Q: The target is a conjugal transfer protein from Eubacteriales, possibly a single domain of it: MNTFTVEETNLLSIYKTDDRWEMLADMSAALPFMDGEMRAFTERTMKNLDALTEAEFAALCLEPAEDV

The starting binder is an antibody Fv: VH: QVQLQQSGAELARPGASVKLSCKASGYISADGITQWLKQRPGQGLEWIGAIKPSSGVTKFTQKFKDKATLTADKSSTTAYMQLSSLASEDSAVYYCARTDEHPNSLEYWGQGTTLTVSS VL: QAVVTQESALTTSPGETVTLTCRSSTGAVTTTNAANWVQEKPDHLFTGLIGGTSNRFPGVPARFSGSLIGDKAALIITGAQTEDEAIYFCALYFILTYVFGGGTKLTVL

The two are predicted to dock like this:
């Protein structure tokens, strides 16, 4: 079940919403402002997010990343 | 079933703007996404962009990001596309299509709106 | 930057099976591209046929099916009919966006 690493979860939490398409759209809009390593990581994370079923996305329950 | 009704034909001058509409009727998912496409005479379909009416979030191809503005009124289930700084290459038939929240199904299509830009 | 390529034209006869293909410049077409097939009949009548590579929409005749064949998406018409004469577009999904092929003109003689 571990679909996402801690790093992926932290990234997704920045864009957290109950709407997957909106999350992906916001992440996509940020890509031009990222360096190559972060861009590649973000693109891979977007691909994994996009691949979830509706049930998997709803069950994922993107809990907020730690504020520290 | 969803039905998409688009606004009527438009005639415009170069440099003007027009606002096209696409109204969904029937049962629609609040999570649906409205896609916009362009077809010039004798050419295939070109994807312009999409809007999620419930949130107003949009995505465009780079080609259209400065040409088109997408908005929506979720209470009336209508999406809009404004085309600005019209030129002859903007003459085309414009279509809306509706997908579910995850865009794997271009099932429902509007009837198209013909835009003619003439000098 | 993806370019989606389809046959420009195909000819078949009533009762025959015809296969339309859809290729991506970025590599093999997979289920993540969620291929859609759309039919355009005269007077700009667009009808969705297949989404998500192989999912036939309600009301679409059973003779239409979609699949992956090799590196391409395919629309298969089993037992073509004269009313299937139309232009068929493939659309491939690339996270948030669609890229359409140029369309295949199918003639049924």
């Amino acid at each position: 079940m571990n679909t996402f690493t801690v790093e992926e979860t932290n990234l997704l939490s920045i864009y957290k919403t109950d709407d997957r398409w909106e999350m992906l759209a916001d992440m996509s809009a940020a890509l031009p402002f990222m360096d190559g390593e972060m861009r590649a990581f973000t693109e891979r994370t977007m691909k994994n997010l996009d691949a979830l079923t509706e049930a998997e996305f709803a069950a994922l329950c993107l809990e907020p990343a730690e504020d520290v | 079933q969803v039905q998409l009704q688009q606004s009527g034909a438009e005639l415009a001058r170069p440099g003007a703007s027009v606002k096209l509409s696409c109204k969904a009727s029937g049962y629609i998912s609040a999570d649906g996404i409205t896609q916009w496409l362009k077809q010039r005479p004798g050419q295939g379909l070109e994807w312009i962009g999409a809007i999620k009416p419930s949130s107003g979030v949009t995505k465009f191809t780079q080609k259209f990001k400065d040409k088109a503005t997408l908005t929506a009124d979720k209470s009336s289930t209508t999406a809009y596309m404004q085309l600005s700084s019209l030129a002859s290459e903007d003459s085309a038939v414009y279509y809306c299509a509706r997908t579910d929240e995850h865009p794997n199904s271009l099932e429902y299509w509007g009837q198209g709106t013909t835009l003619t830009v003439s000098s | 930057q993806a370019v989606v390529t389809q046959e420009s034209a195909l000819t078949t006869s009533p009762g025959e099976t015809v296969t339309l293909t859809c290729r991506s410049s970025t590599g093999a077409v997979t289920t993540t591209n969620a291929a859609n097939w759309v039919q355009e009949k005269p007077d700009h009548l667009f009808t969705g046929l297949i989404g998500g590579t192989s999912n036939r929409f309600p009301g679409v005749p059973a003779r239409f099916s979609g699949s992956l064949i090799g590196d391409k998406a395919a629309l298969i018409i089993t037992g073509a009919q004269t009313e299937d004469e139309a232009i068929y577009f493939c659309a491939l999904y690339f996270i948030l966006t669609y890229v359409f092929g140029g369309g295949t003109k199918l003639t049924v003689l």

Where do they meet?

A: On a mostly helical surface. Numbering is sequential along each chain, and residues marked VH or VL belong to the antibody. Target W21 is surrounded by VH I33, A50, K52 and V57 and by VL L96. VH K52 forms a salt bridge with target D19, an acid that also lies near VH D31. VH K59 hydrogen-bonds to target S28, and VL Y93 to target D50. Every structure and outcome here is a computed view of the interface, with no laboratory measurement behind it.

Q: What happens in the first round, with VH H102Y, VL I95V and VL L96I?

A: It comes out ahead in the prediction and becomes the parent sequence. In CDR-H3, histidine had no stable contact, whereas tyrosine lies against target R20 and D50 and hydrogen-bonds to D50. In CDR-L3, V95 keeps target M46, K47 and D50 and adds L24, while I96 still covers W21, L24 and A25. Tyrosine's reach and a closer hydrophobic fit may both help, but their effects cannot be separated.

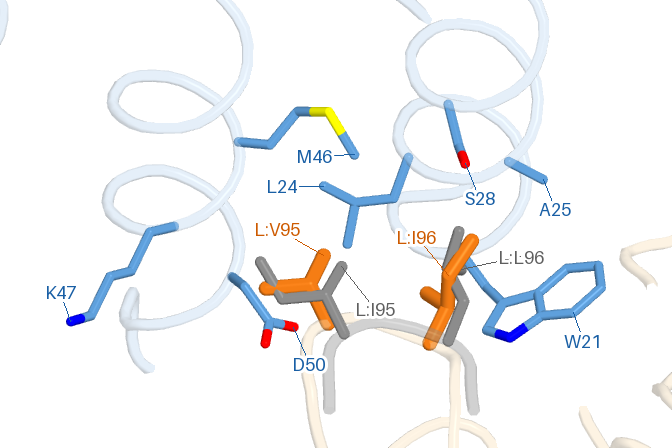
VL L96I and I95V beside target W21, L24, A25, M46, K47 and D50, with old side chains gray, new ones orange and target residues blue. In every panel, a dashed line is a polar contact in that particular model; a bond that most other predictions lack is treated as absent in the text.

Q: What about VH I33M with VH Y102F?

A: Predicted affinity is far lower. Methionine still meets target W21 from CDR-H1, but phenylalanine lacks the hydroxyl for bonding to target D50 and holds no lasting contact. That loss could matter, as could replacing a branched side chain with a flexible one.

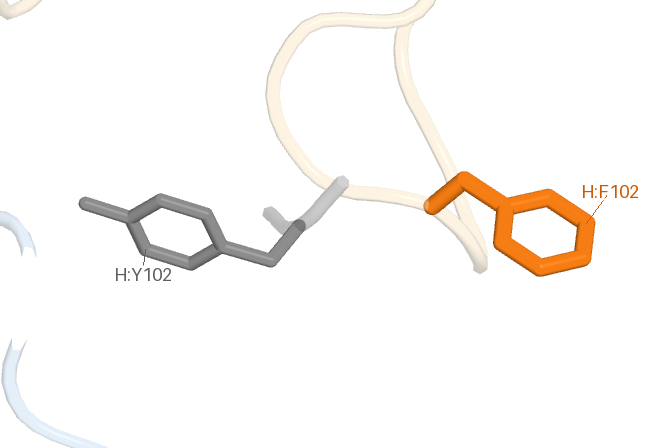
VH Y102F, with the old binder overlaid on the new pose and no target residue near enough to draw.

Q: And VH Y102D with VL I96L?

A: This is a poorer predicted binder. Aspartate gives up tyrosine's contacts, perhaps partly because target D50 is also negative. The restored leucine touches the same residues as isoleucine, though VL V95 loses target L24. A new salt bridge from VH K52 to target E22 does not make up the difference.

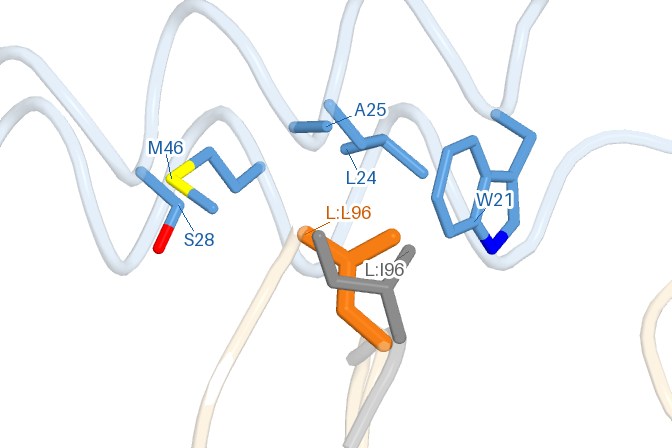
VL I96L near target W21, L24 and A25.

Q: How do VH I33V and VH T58I fare?

A: They come out behind in the prediction. Position 33 stays against target W21, and position 58 only grazes target W21 and A25 either way. The smaller valine may cover the tryptophan less fully, but the contacts show no clear cause.

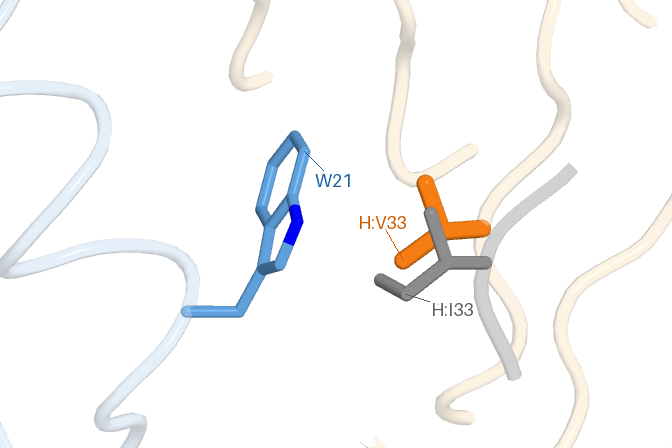
VH I33V next to target W21.

Q: What do VH Y102M and VL V95K do?

A: They make a much poorer predicted binder, with no reliable pose from which to read contacts. Methionine cannot reproduce tyrosine's hydrogen bond. Lysine puts a positive charge where valine met the hydrophobic target L24 and M46, close to the positive K47, which is a plausible mismatch.

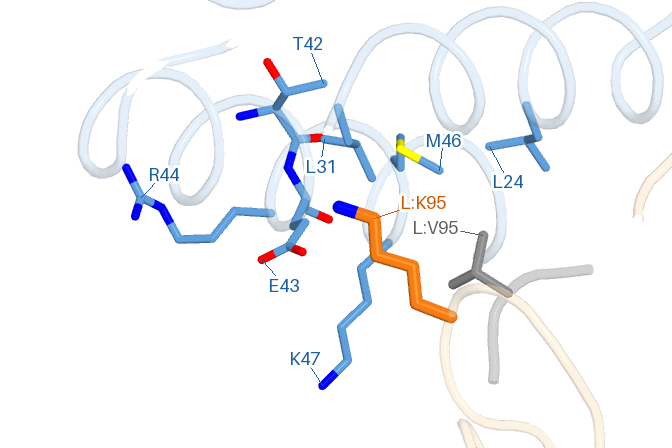
VL V95K overlaid on the earlier design's pose, near target L24, M46 and K47.

Q: Suppose the swaps are VH E101D and VH Y102V?

A: Predicted affinity is about level, and the parent sequence stays. Neither acid at 101 engages the target, and valine loses tyrosine's contacts with target R20 and D50. So that hydrogen bond looks dispensable here, and the accompanying swaps may explain some of the earlier setbacks.

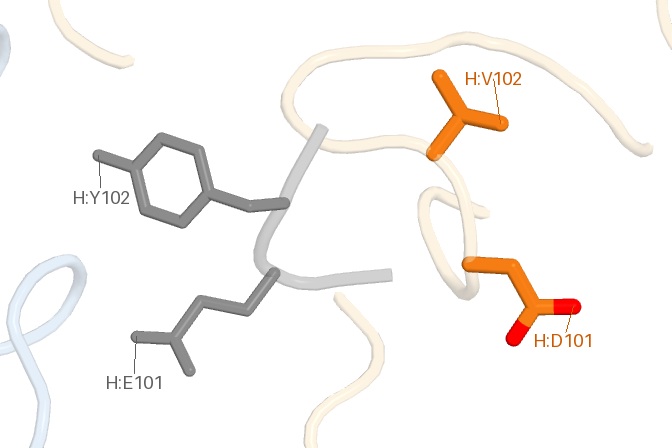
VH Y102V and E101D, with the old binder overlaid on the new pose and no target residue in drawing range.

Q: What comes of VH S55I with VH E101A?

A: Predicted affinity is higher, and both swaps enter the parent sequence. In CDR-H2, serine's hydrogen bond to target E22 gives way to isoleucine resting against target D19 and E22, while VH K52 stops touching E22. Position 101 has no stable contact before or after. Covering more surface may help, as may removing a negative charge facing an acidic protein.

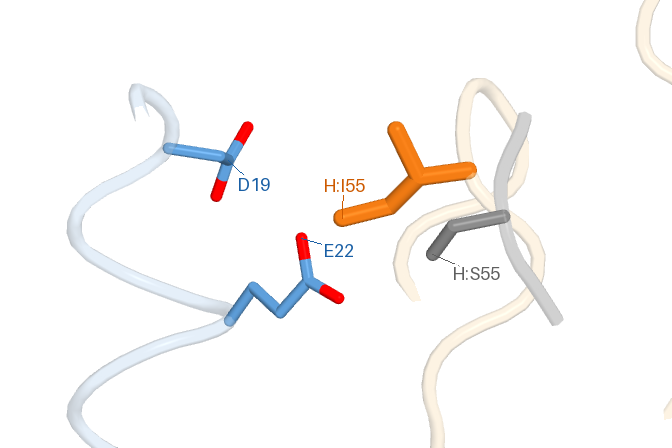
VH S55I beside target D19 and E22.

Q: And VH V57I with VH P103D?

A: The result is a better predicted binder and the new parent sequence. Isoleucine keeps valine's contacts with target W21 and E22, with slightly more bulk. Position 103 stays off the target, yet its neighbors gain: VH A101 now meets target W21 and makes a backbone hydrogen bond to R20, and VH Y102 settles against R20. Removing proline may let CDR-H3 rearrange, though neither swap is tested alone.

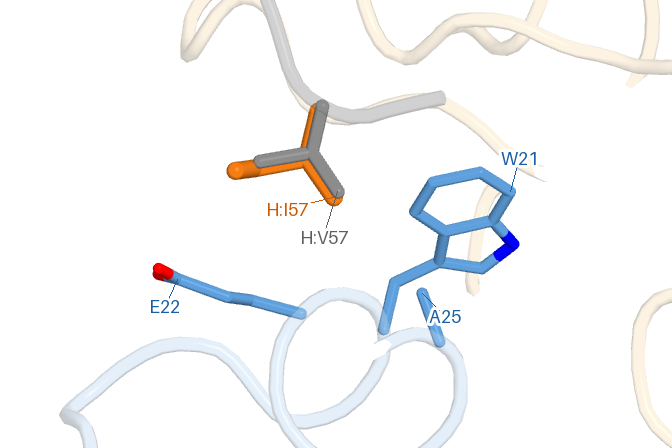
VH V57I near target W21, E22 and A25.

Q: What about VH I33F and VH K52M?

A: The pair falls far behind in the prediction, and no trustworthy pose emerges. Both original residues lay against target W21, where phenylalanine may be too bulky. Methionine also lacks the charge for lysine's salt bridge with target D19.

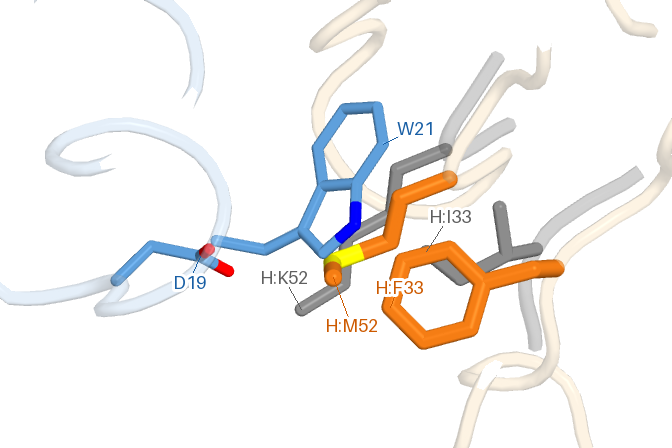
VH K52M and I33F overlaid on the earlier design's pose, by target D19 and W21.

Q: How does VH I33T do alongside VL V95F?

A: Predicted affinity is much lower. Threonine still touches target W21, but is smaller and more polar. Valine sat against target L24, M46 and D50, whereas phenylalanine meets M46 and K47. VH A101 also loses its hold on target R20 and W21, suggesting that the changes disturb the wider fit.

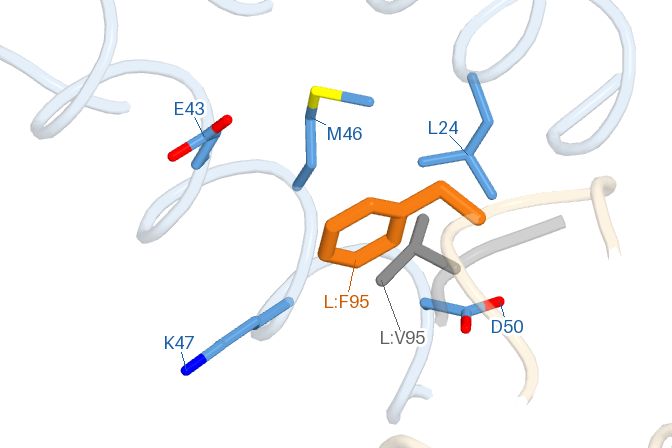
VL V95F among target L24, M46, K47 and D50.

Q: And VH I33T with VH A101V and VH Y102S?

A: That gives a poorer predicted binder. T33 and V101 both reach target W21, but the backbone hydrogen bond from 101 to target R20 disappears. Tyrosine in this parent sequence spans target R20, T53 and E54, while serine only brushes E54. Reduced CDR-H3 contact may contribute, along with threonine's polarity.

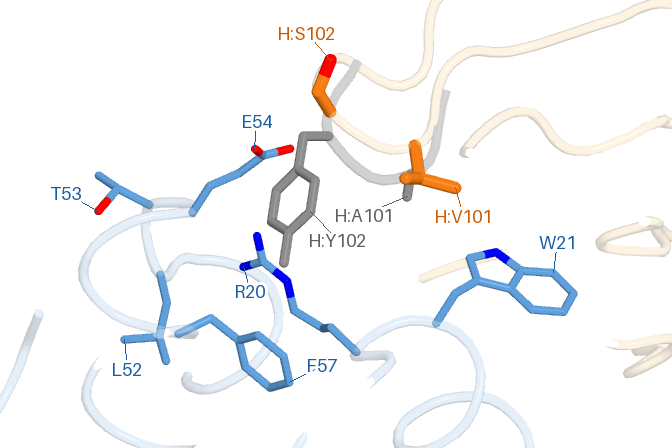
VH Y102S and A101V near target R20, W21, T53 and E54.

Q: What happens with VL T32S and VL Y93H?

A: They come out behind in the prediction. In CDR-L1, position 32 loses only a faint touch on target K47. At 93, tyrosine lay against target D50 and hydrogen-bonded to it, while the shorter histidine hardly reaches it, which seems the likelier cost. VH A101 also slips off target W21.

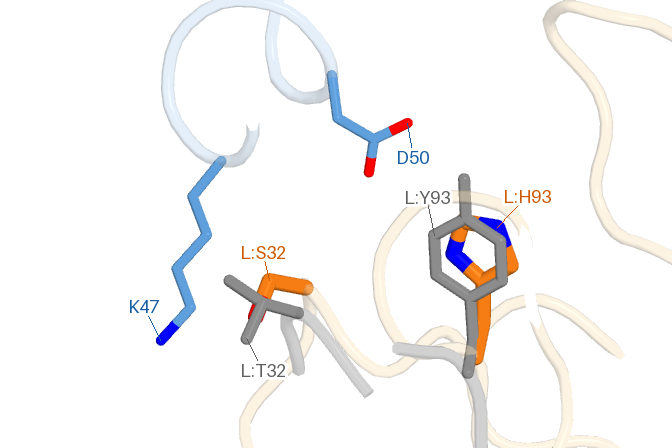
VL Y93H and T32S near target K47 and D50.

Q: What about VH Y102L with VL I96Q?

A: Predicted affinity is lower. Leucine keeps only target E54 from tyrosine's contacts. Glutamine still meets target W21, L24 and A25 and even adds hydrogen bonding to the backbone of W21 and A25. However, VH A101 loses target R20 and W21, and VL V95 loses M46. New hydrogen bonds may not repay burying a polar group in a hydrophobic patch.

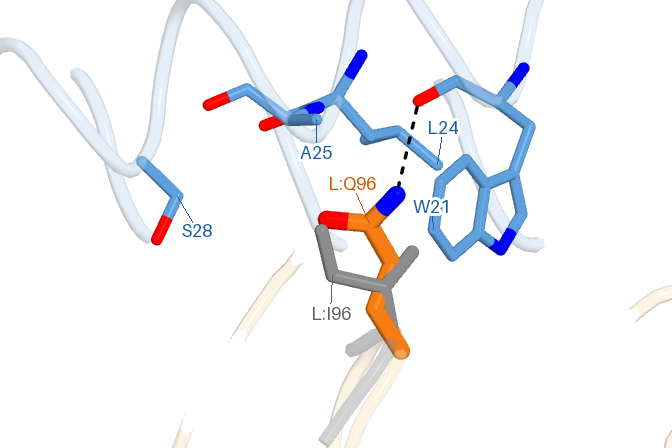
VL I96Q beside target W21, L24 and A25.

Q: How do VH D31G and VH I51Y fare?

A: This variant is a poorer predicted binder. Glycine removes a negative charge near target D19 and E54, which might be expected to help, and tyrosine at 51 loses just a glancing contact with target W21. That tryptophan gains VH K59 but loses VH A101. The contacts give no clear explanation, though either swap might alter the loop shapes.

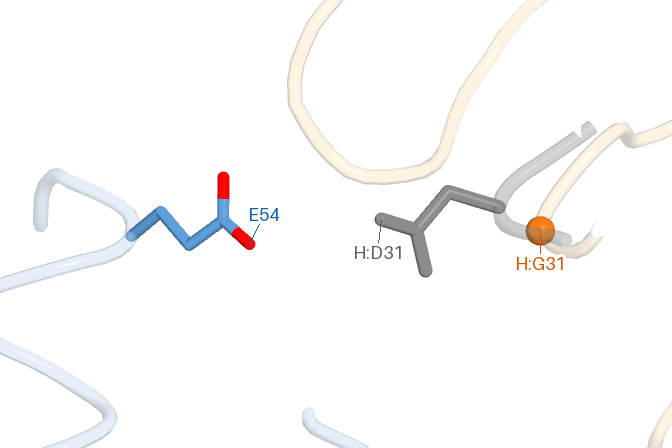
VH D31G near target E54.

Q: And VH A50L with VH I57D?

A: They come out far behind in the prediction, without a dependable pose. Alanine sat right against target W21, so leucine may not have room. Aspartate replaces a hydrophobic contact with target W21 and E22, and probably repels the glutamate.

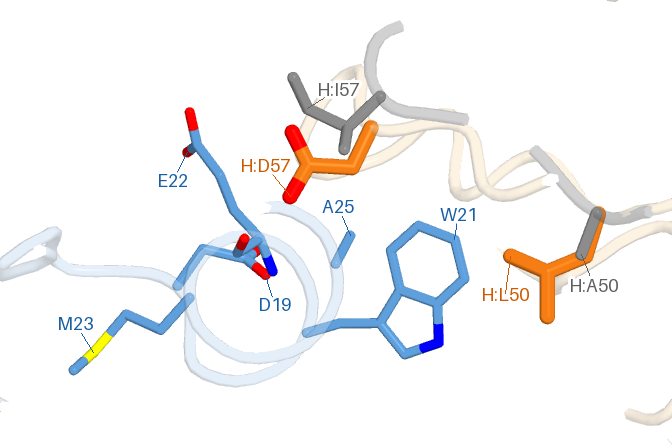
VH I57D and A50L overlaid on the earlier design's pose, near target D19, W21 and E22.

Q: Which design is best overall?

A: The parent sequence from round eight, a far better predicted binder than the start, with a confidently modelled interface. It carries VH S55I, V57I, E101A, H102Y and P103D, plus VL I95V and L96I.

Its sequence is: VH: QVQLQQSGAELARPGASVKLSCKASGYISADGITQWLKQRPGQGLEWIGAIKPSIGITKFTQKFKDKATLTADKSSTTAYMQLSSLASEDSAVYYCARTDAYDNSLEYWGQGTTLTVSS VL: QAVVTQESALTTSPGETVTLTCRSSTGAVTTTNAANWVQEKPDHLFTGLIGGTSNRFPGVPARFSGSLIGDKAALIITGAQTEDEAIYFCALYFVITYVFGGGTKLTVL

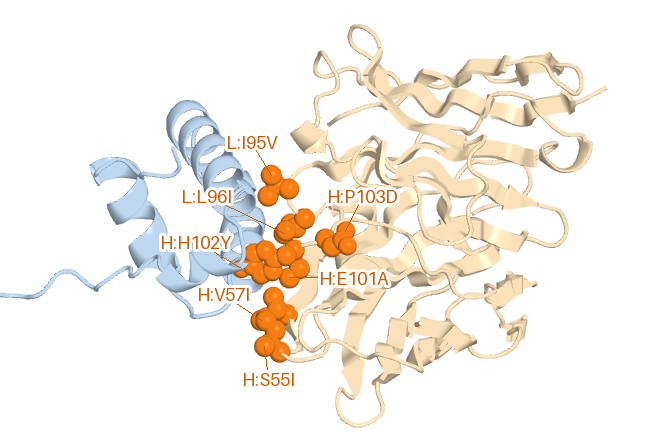
The final complex, with the target pale blue, the binder pale orange and side chains that differ from the start as orange spheres.

Q: What does this target want from a binder?

A: The predictions favor a snug hydrophobic enclosure for target W21: isoleucine at VH 33, VH 57 and VL 96, with small alanines at VH 50 and 101. They also favor valine at VL 95 against target L24 and M46, and isoleucine at VH 55 against D19.

Around that core, the best design keeps VH K52 paired with target D19, VH K59 bonded to S28, VL Y93 bonded to D50, and the VH 101 backbone bonded to R20. Tyrosine at VH 102 covers target R20, T53 and E54, although valine there came out level in an earlier parent sequence.

The predictions argue against charged, polar or much bulkier replacements in the hydrophobic core, and every variant that replaced VH I33 came out behind. Since swaps always came in groups, each single-position preference remains an inference.